# Substitutions in a nanobody against aldoketomutase

The target is aldoketomutase from the Terrabacteria group: MSFKMIHENYNVSDLDKSIKFYNDALDLHEVRRKTTDDFIIAYLSNDSSDFELELTWLKEHPQAYDLGECEFHLAFKADDYKAAHKKHEEMGCICFENPEMGIYFIEDPDGYWLEILP

The starting nanobody, numbered sequentially along its chain: EVQLQASGGGLVQAGGSLRLSCAASRSNISFITIGWYRQAPGKQRELVASINGVGLTAYPDSVKGRFAISRDNAENTVYLQMNSLKPEDTAVYYCNTGHRRALRFWGQGTQVTVSS

Predicted complex (target, then binder):
């Protein structure tokens, strides 16, 4: 018996801004969407993986999400780490760097951390 | 590390106002969460305002309605407007990013003293 990791969900306050961020910063594109009166779920991915990032927008949650201690992150491997870093620096989304470990983190519009590795 | 510098503190009478500035010297902070924290003598550091990349703000009840955080991306600066100041707001004020890893690294604060 085996299990496959298929998606991670982030609740977001502004779906269009989040989709644009993930497109610009991480080359993710919306591949499908579920829409109801009360919520929208956009599923983002790219050509490198079956894994999807879910962005959930709740009509009745307009305020900022409390991410608690935020001791979690999603990691991305960059095929060109130096170019990625320059891009993210220009975007103003780099929130933490650890040159000794050869990694850095970017922050999405709601405060979720994304790790960038070579 | 994102290095942030808080400034604008001073002595002010109760009921007065003060605006603090949080500027980054070598990092573009346009889309990251910035928080204002304060620490009074003998007390733990506490969050008093935050603003995220989409501009949503949050405040504890102790300052809600009196403090306002804002962001000016052209100046690469986050501001804390403090109104209706009380003696209990006396503290050193710090700005930092909103994540646990960054909260191990604190820059210099700016002293705010509210006299009665």

Every structure and outcome here reflects a computed view of the interface, not a laboratory measurement.

## Design 1: p.Asn28Lys/p.Leu56Tyr/p.Arg101Trp

The p.Asn28Lys/p.Leu56Tyr/p.Arg101Trp variant is predicted to perform worse than the parent, meaning the best design so far, here the starting nanobody. In the parent, Asn28 of CDR1 hydrogen-bonds to the backbone of target Glu90, Leu56 of CDR2 rests on target Gln63 and Ala64, and Arg101 of CDR3 lies against target Phe96, Phe105 and Trp113. The variant cannot be placed reliably, and with all three loops changed, no single substitution can take the blame.

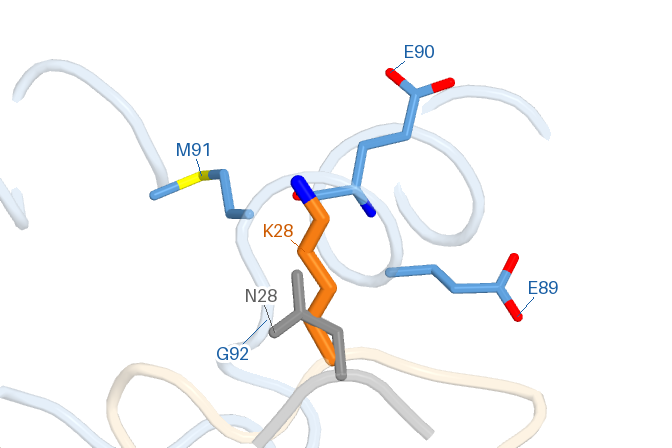
Binder p.Asn28Lys, with the old side chain in gray, the new one in orange and target Glu89 to Gly92 in blue. Only one of the repeated predictions is pictured each time, with dashes for its possible hydrogen bonds; some don't hold up in repeat predictions, and the text doesn't count them.

## Design 2: p.Asn28Ser/p.His99Arg

Predicted affinity for p.Asn28Ser/p.His99Arg is compromised. The parent's His99, in CDR3, hydrogen-bonds to the backbone of target Cys70 and packs against that residue and Trp113. Arginine may be too long for this spot, and serine too short to reach the backbone of target Glu90, but the variant yields no dependable pose in which to check either idea.

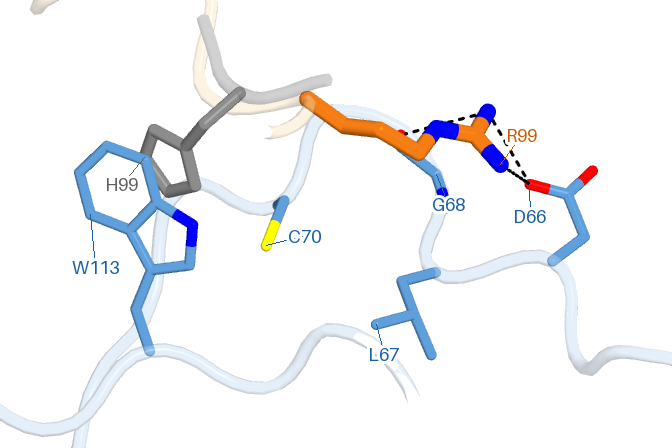
Binder p.His99Arg beside target Leu67, Cys70 and Trp113.

## Design 3: p.Asn28Asp

Compared with the parent, p.Asn28Asp is judged worse in modelled binding. Binder Asn28 touches target Gly92 and can donate a hydrogen bond to the Glu90 backbone. Aspartate has nearly the same shape, but lacks that donor and brings a negative charge near target Glu89 and Glu90. The pose becomes uncertain, suggesting that this particular parent relies on the amide to hold CDR1 in place.

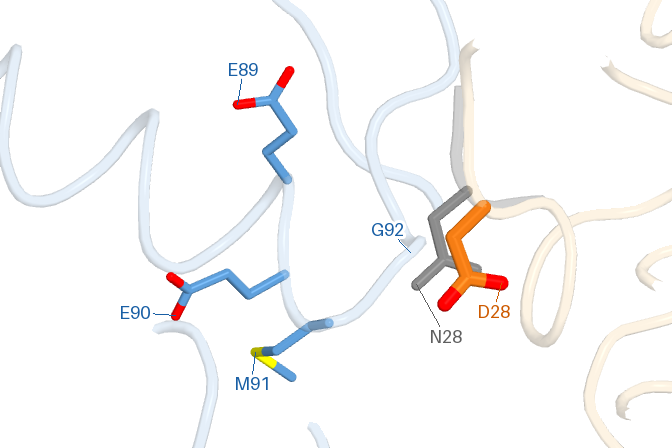
Binder p.Asn28Asp with target Glu89, Glu90, Met91 and Gly92.

## Design 4: p.Ile32Arg/p.Arg100Lys

If p.Ile32Arg/p.Arg100Lys is introduced, binding is expected to weaken. In the parent, Ile32 of CDR1 sits against target Cys93, Cys95 and Glu107, while Arg100 of CDR3 forms salt bridges with target Glu69 and Glu71. No convincing complex emerges for the variant. A long, charged side chain probably suits the cysteine patch poorly, and lysine keeps arginine's charge without its broad hydrogen-bonding group, so either change could be costly.

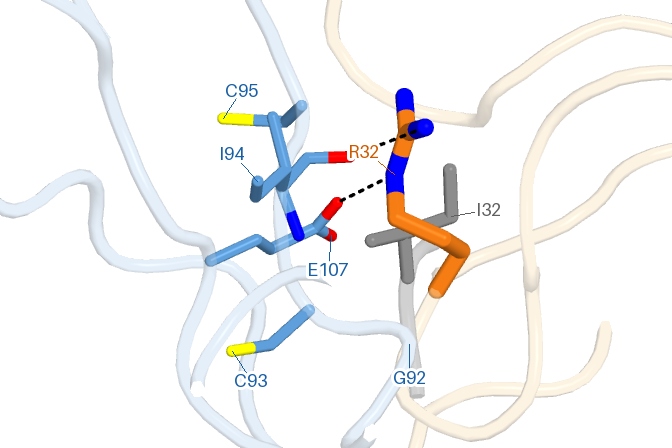
Binder p.Ile32Arg near target Cys93, Cys95 and Glu107.

## Design 5: p.Ile32Pro

Against the target, p.Ile32Pro is predicted to do worse than the parent. Proline removes the branched side chain that covers target Cys93 and Cys95. It also constrains the backbone next to binder Thr33, which hydrogen-bonds to target Glu107. Either effect could explain why the nanobody no longer settles into a clear position.

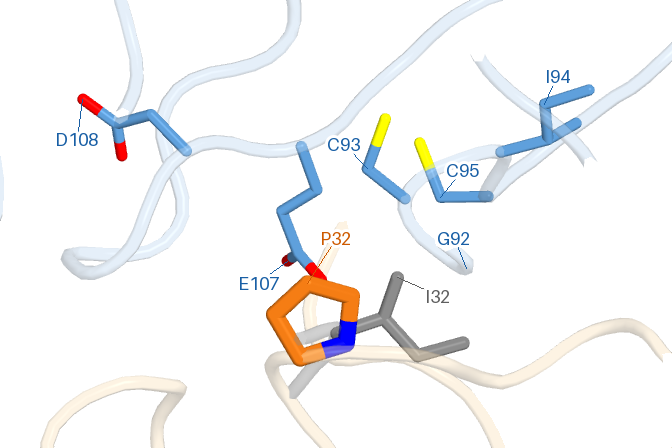
Binder p.Ile32Pro alongside target Cys93, Ile94, Cys95 and Glu107.

## Design 6: p.Arg101Lys

Computed affinity for p.Arg101Lys is essentially unaltered. Lysine keeps the contact with target Trp113, gives up those with target Phe96 and Phe105, and forms a salt bridge with target Glu71. The new charge pair seems to offset the lost aromatic packing. The substitution is not carried forward.

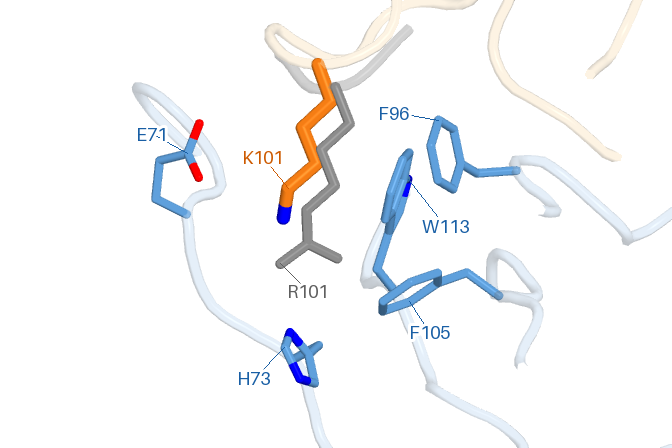
Binder p.Arg101Lys among target Glu71, Phe96, Phe105 and Trp113.

## Design 7: p.Ile32Trp/p.Asn52Trp/p.Arg100Lys

Set against the parent, p.Ile32Trp/p.Asn52Trp/p.Arg100Lys is judged worse in predicted binding. The parent's Asn52, in CDR2, only grazes target Ala64, Pro109 and Asp110, but light contact need not mean there is room for an indole. The other tryptophan may crowd target Cys93 and Cys95, and lysine may alter the salt bridges to target Glu69 and Glu71. Without a trustworthy pose, these remain possibilities.

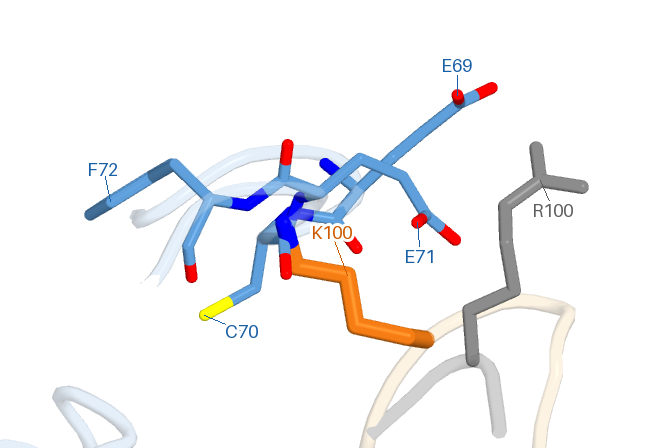
Binder p.Arg100Lys, laid onto the earlier design's pose, with target Glu69 to Phe72.

## Design 8: p.Ile32Arg/p.Asn52Ile

With p.Ile32Arg/p.Asn52Ile in the binder, modelled binding weakens. Arginine again replaces the hydrophobic contact with target Cys93 and Cys95, while isoleucine removes a polar group near target Asp110. The variant's placement is unresolved. Every design so far that replaces binder Ile32 has lost ground, although only the proline was tested alone.

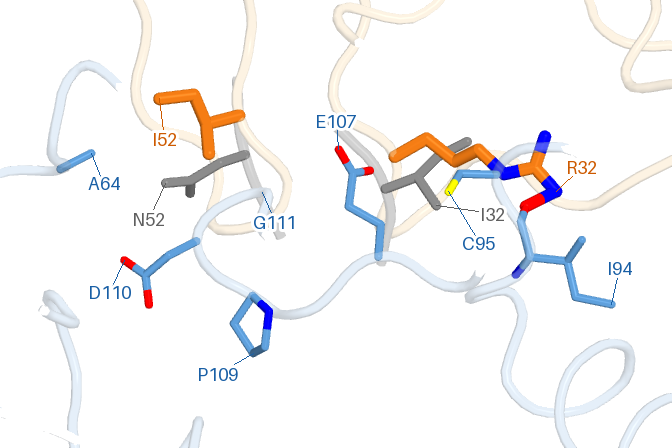
Binder p.Ile32Arg/p.Asn52Ile with target Ala64, Cys95, Glu107, Pro109 and Asp110.

## Design 9: p.Phe31Tyr/p.Gly53Arg

The p.Phe31Tyr/p.Gly53Arg variant performs worse than the parent in the prediction. Both binder positions make backbone-to-backbone hydrogen bonds in the parent, Phe31 of CDR1 with target Gly92 and Gly53 of CDR2 with target Pro109. Tyrosine adds only a hydroxyl, whereas arginine puts a large side chain where the backbones meet. That makes crowding at position 53 the likelier cause, though the variant has no reliable pose to confirm it.

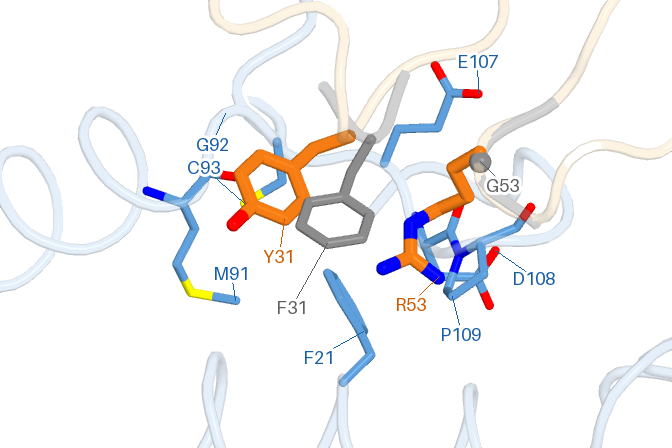
Binder p.Phe31Tyr/p.Gly53Arg, overlaid on the earlier design's pose, with target Phe21, Gly92, Cys93 and Pro109.

## Design 10: p.Val54Leu

Predicted affinity for p.Val54Leu is improved. Binder Val54, in CDR2, leans on target Lys17 and Pro109, and leucine keeps both contacts while reaching target Asp14. The extra carbon presumably lets it cover more of this surface, outweighing the loss of packing between binder Phe31 and target Cys93. This design becomes the parent.

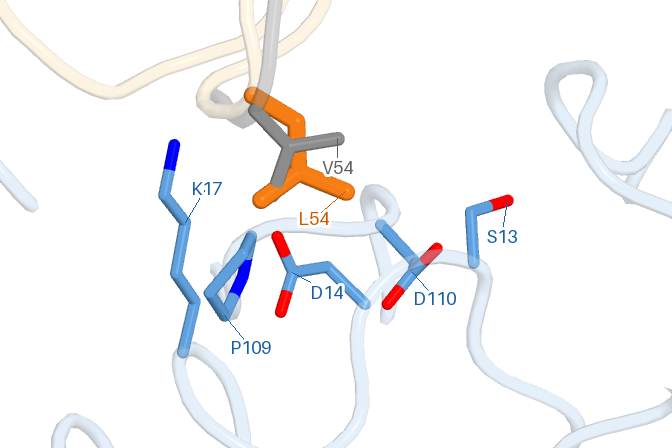
Binder p.Val54Leu next to target Asp14, Lys17 and Pro109.

## Design 11: p.Ser30Asn/p.Phe31Tyr/p.Arg101Pro

Weighed against the new parent, p.Ser30Asn/p.Phe31Tyr/p.Arg101Pro is judged better in computed binding. Where binder Ser30 only brushes target Gly92, Asn30 hydrogen-bonds to the backbone of target Met91. Binder Tyr31 keeps the backbone bond to target Gly92 and now packs against Phe21, Met91, Gly92, Cys93 and Pro109, a largely nonpolar target patch suited to an aromatic ring. Binder Pro101 touches target Glu69, giving up the arginine's contacts with Phe96 and Trp113.

Elsewhere, binder Glu1, Asn28 and Arg100 gain hydrogen bonds to target Glu97, Gly92 and Cys70, respectively, while binder Val2, Asn28 and Ile32 lose some packing. The better-seated CDR1 is an attractive explanation, but the credit cannot be divided among the substitutions. All three are carried forward.

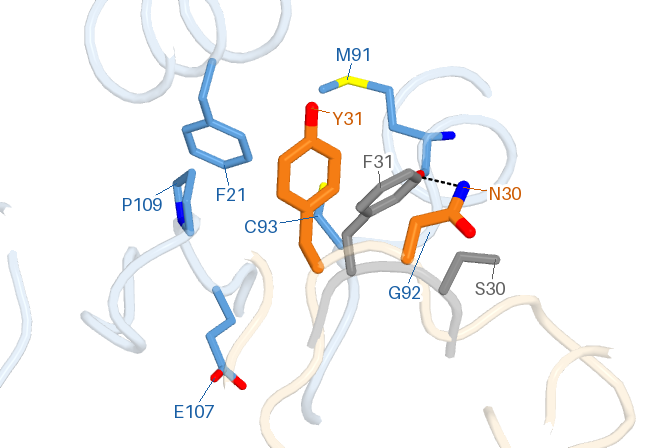
Binder p.Ser30Asn/p.Phe31Tyr with target Phe21, Met91, Gly92, Cys93 and Pro109.

## Design 12: p.Tyr31His

If p.Tyr31His is introduced, binding is predicted to weaken sharply. Histidine merely skims target Met91, Gly92 and Glu107, losing both the tyrosine's packing and its backbone bond. Binder Asn28 and Asn30 also lose their bonds to target Gly92 and Met91. The smaller, more polar ring apparently cannot fill the nonpolar patch, and the neighbouring residues loosen with it. The parent keeps Tyr31.

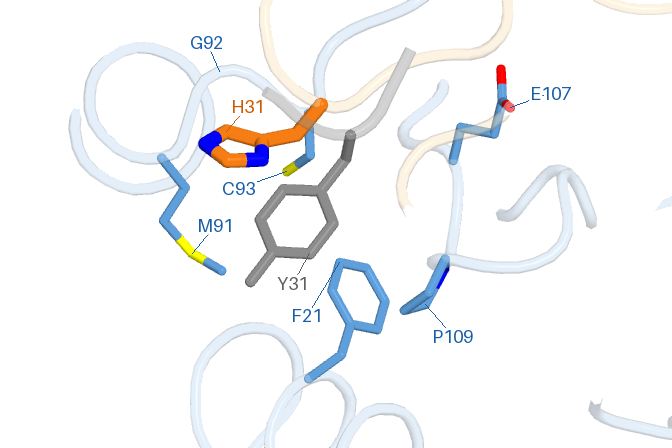
Binder p.Tyr31His beside target Phe21, Met91, Gly92 and Pro109.

## Design 13: p.Asn28Asp

This time, p.Asn28Asp is predicted to perform on par with the parent. Aspartate loses the asparagine's hydrogen bonds to the backbones of target Glu90 and Gly92, while binder Asn30 gains a backbone bond with that glycine. The same substitution was harmful in design 3, so the remodelled interface, perhaps through binder Asn30 and Tyr31, seems less dependent on position 28. The parent is unchanged.

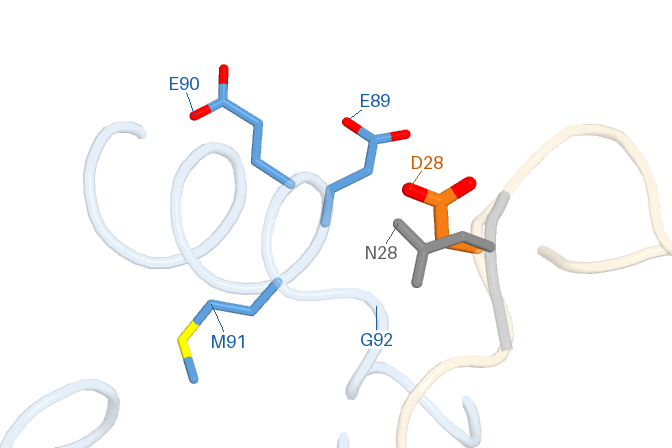
Binder p.Asn28Asp near target Glu90 and Gly92.

## Design 14: p.Asn28Tyr/p.Ile29Lys/p.His99Val

Modelled affinity for p.Asn28Tyr/p.Ile29Lys/p.His99Val is severely compromised. The parent's Ile29 hardly meets target Gly92, so lysine there may act by disturbing CDR1 itself, next to a bulky tyrosine that replaces the hydrogen-bonding Asn28. Valine may fall short of target Cys70 and Gly111, against which binder His99 now rests. No credible pose is found, and the three effects cannot be separated.

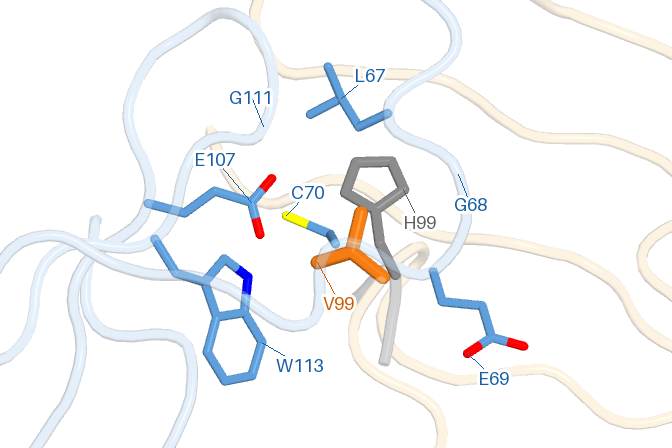
Binder p.His99Val among target Leu67, Cys70, Gly111 and Trp113.

## Design 15: p.Asn28Asp/p.Arg104Gly

Relative to the parent, p.Asn28Asp/p.Arg104Gly is judged better in predicted binding. Binder Asp28 again makes only glancing contact with target Glu90 and Gly92, and position 104 in CDR3 has no lasting target contact as either arginine or glycine. Binder His99 gains packing against target Leu67, while binder Arg100 loses hydrogen bonds to target Cys70, Phe72 and His73.

Since p.Asn28Asp alone is neutral on this parent, the gain points to p.Arg104Gly, by itself or together with the aspartate. The contacts do not explain it, though glycine may let CDR3 settle differently. Both substitutions are kept.

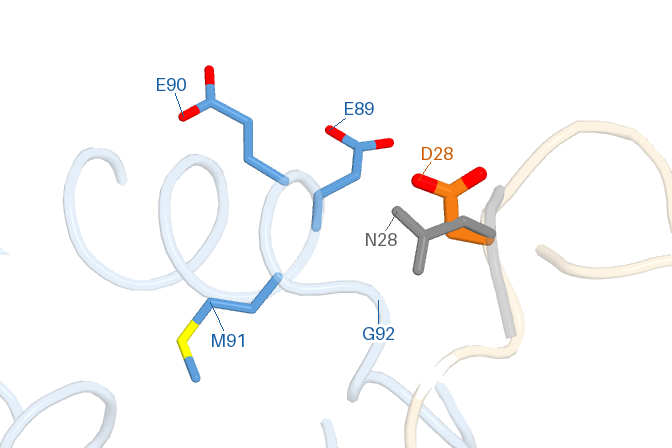
Binder p.Asn28Asp alongside target Glu89 to Gly92.

## Design 16: p.Tyr31Lys/p.His99Asn/p.Arg100Phe

Once p.Tyr31Lys/p.His99Asn/p.Arg100Phe is introduced, binding is expected to be far weaker. Lysine takes the aromatic ring away from the patch around target Phe21, asparagine replaces the ring lying on target Leu67, Cys70 and Gly111, and phenylalanine cannot keep the salt bridge to target Glu71. The variant cannot be positioned with confidence, and any of these losses could contribute.

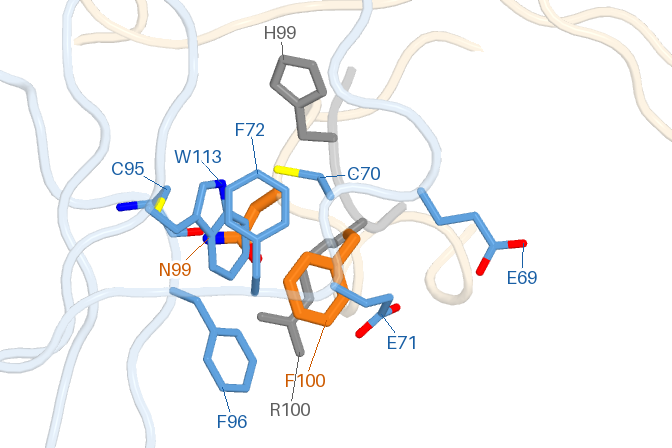
Binder p.His99Asn/p.Arg100Phe, superposed on the earlier design's pose, with target Glu69, Cys70, Glu71 and Trp113.

## The resulting nanobody

The best overall is design 15, which carries p.Asn28Asp/p.Ser30Asn/p.Phe31Tyr/p.Val54Leu/p.Arg101Pro/p.Arg104Gly. It is predicted to bind far better than the starting nanobody, with moderate confidence in the modelled interface.

Its sequence: EVQLQASGGGLVQAGGSLRLSCAASRSDINYITIGWYRQAPGKQRELVASINGLGLTAYPDSVKGRFAISRDNAENTVYLQMNSLKPEDTAVYYCNTGHRPALGFWGQGTQVTVSS

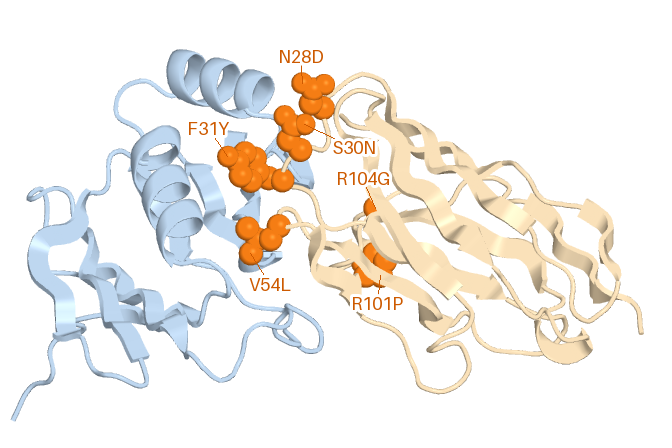
The whole final complex, with the target in pale blue, the binder in pale orange and the side chains that differ from the start as orange spheres.

## What this target wants from a binder

In CDR1, the predictions favor a large aromatic side chain at position 31, with tyrosine covering target Phe21, Met91, Cys93 and Pro109. Around it, the best design has Asn30 bonding to the backbone of target Met91, hydrophobic Ile32 on target Cys93 and Cys95, and Thr33 bonding to target Glu107. In CDR2, they favor leucine over valine at position 54, against target Asp14, Lys17 and Pro109, with binder Gly53 retained where the backbones meet.

In CDR3, the modelled interface rests on His99 against target Leu67, Cys70 and Gly111, positively charged Arg100 paired with target Glu71, and nonpolar Leu103 on target Phe96 and Trp113. Binder position 101 does not need arginine, and glycine is favored at 104, at least alongside Asp28.

The predictions disfavor histidine at binder position 31, proline at 32, and aspartate at 28 in the unimproved starting nanobody. Every design replacing binder Ile32, Asn52, Gly53, His99 or Arg100 also fares worse, which argues for leaving them alone, although most of that evidence comes from combined substitutions.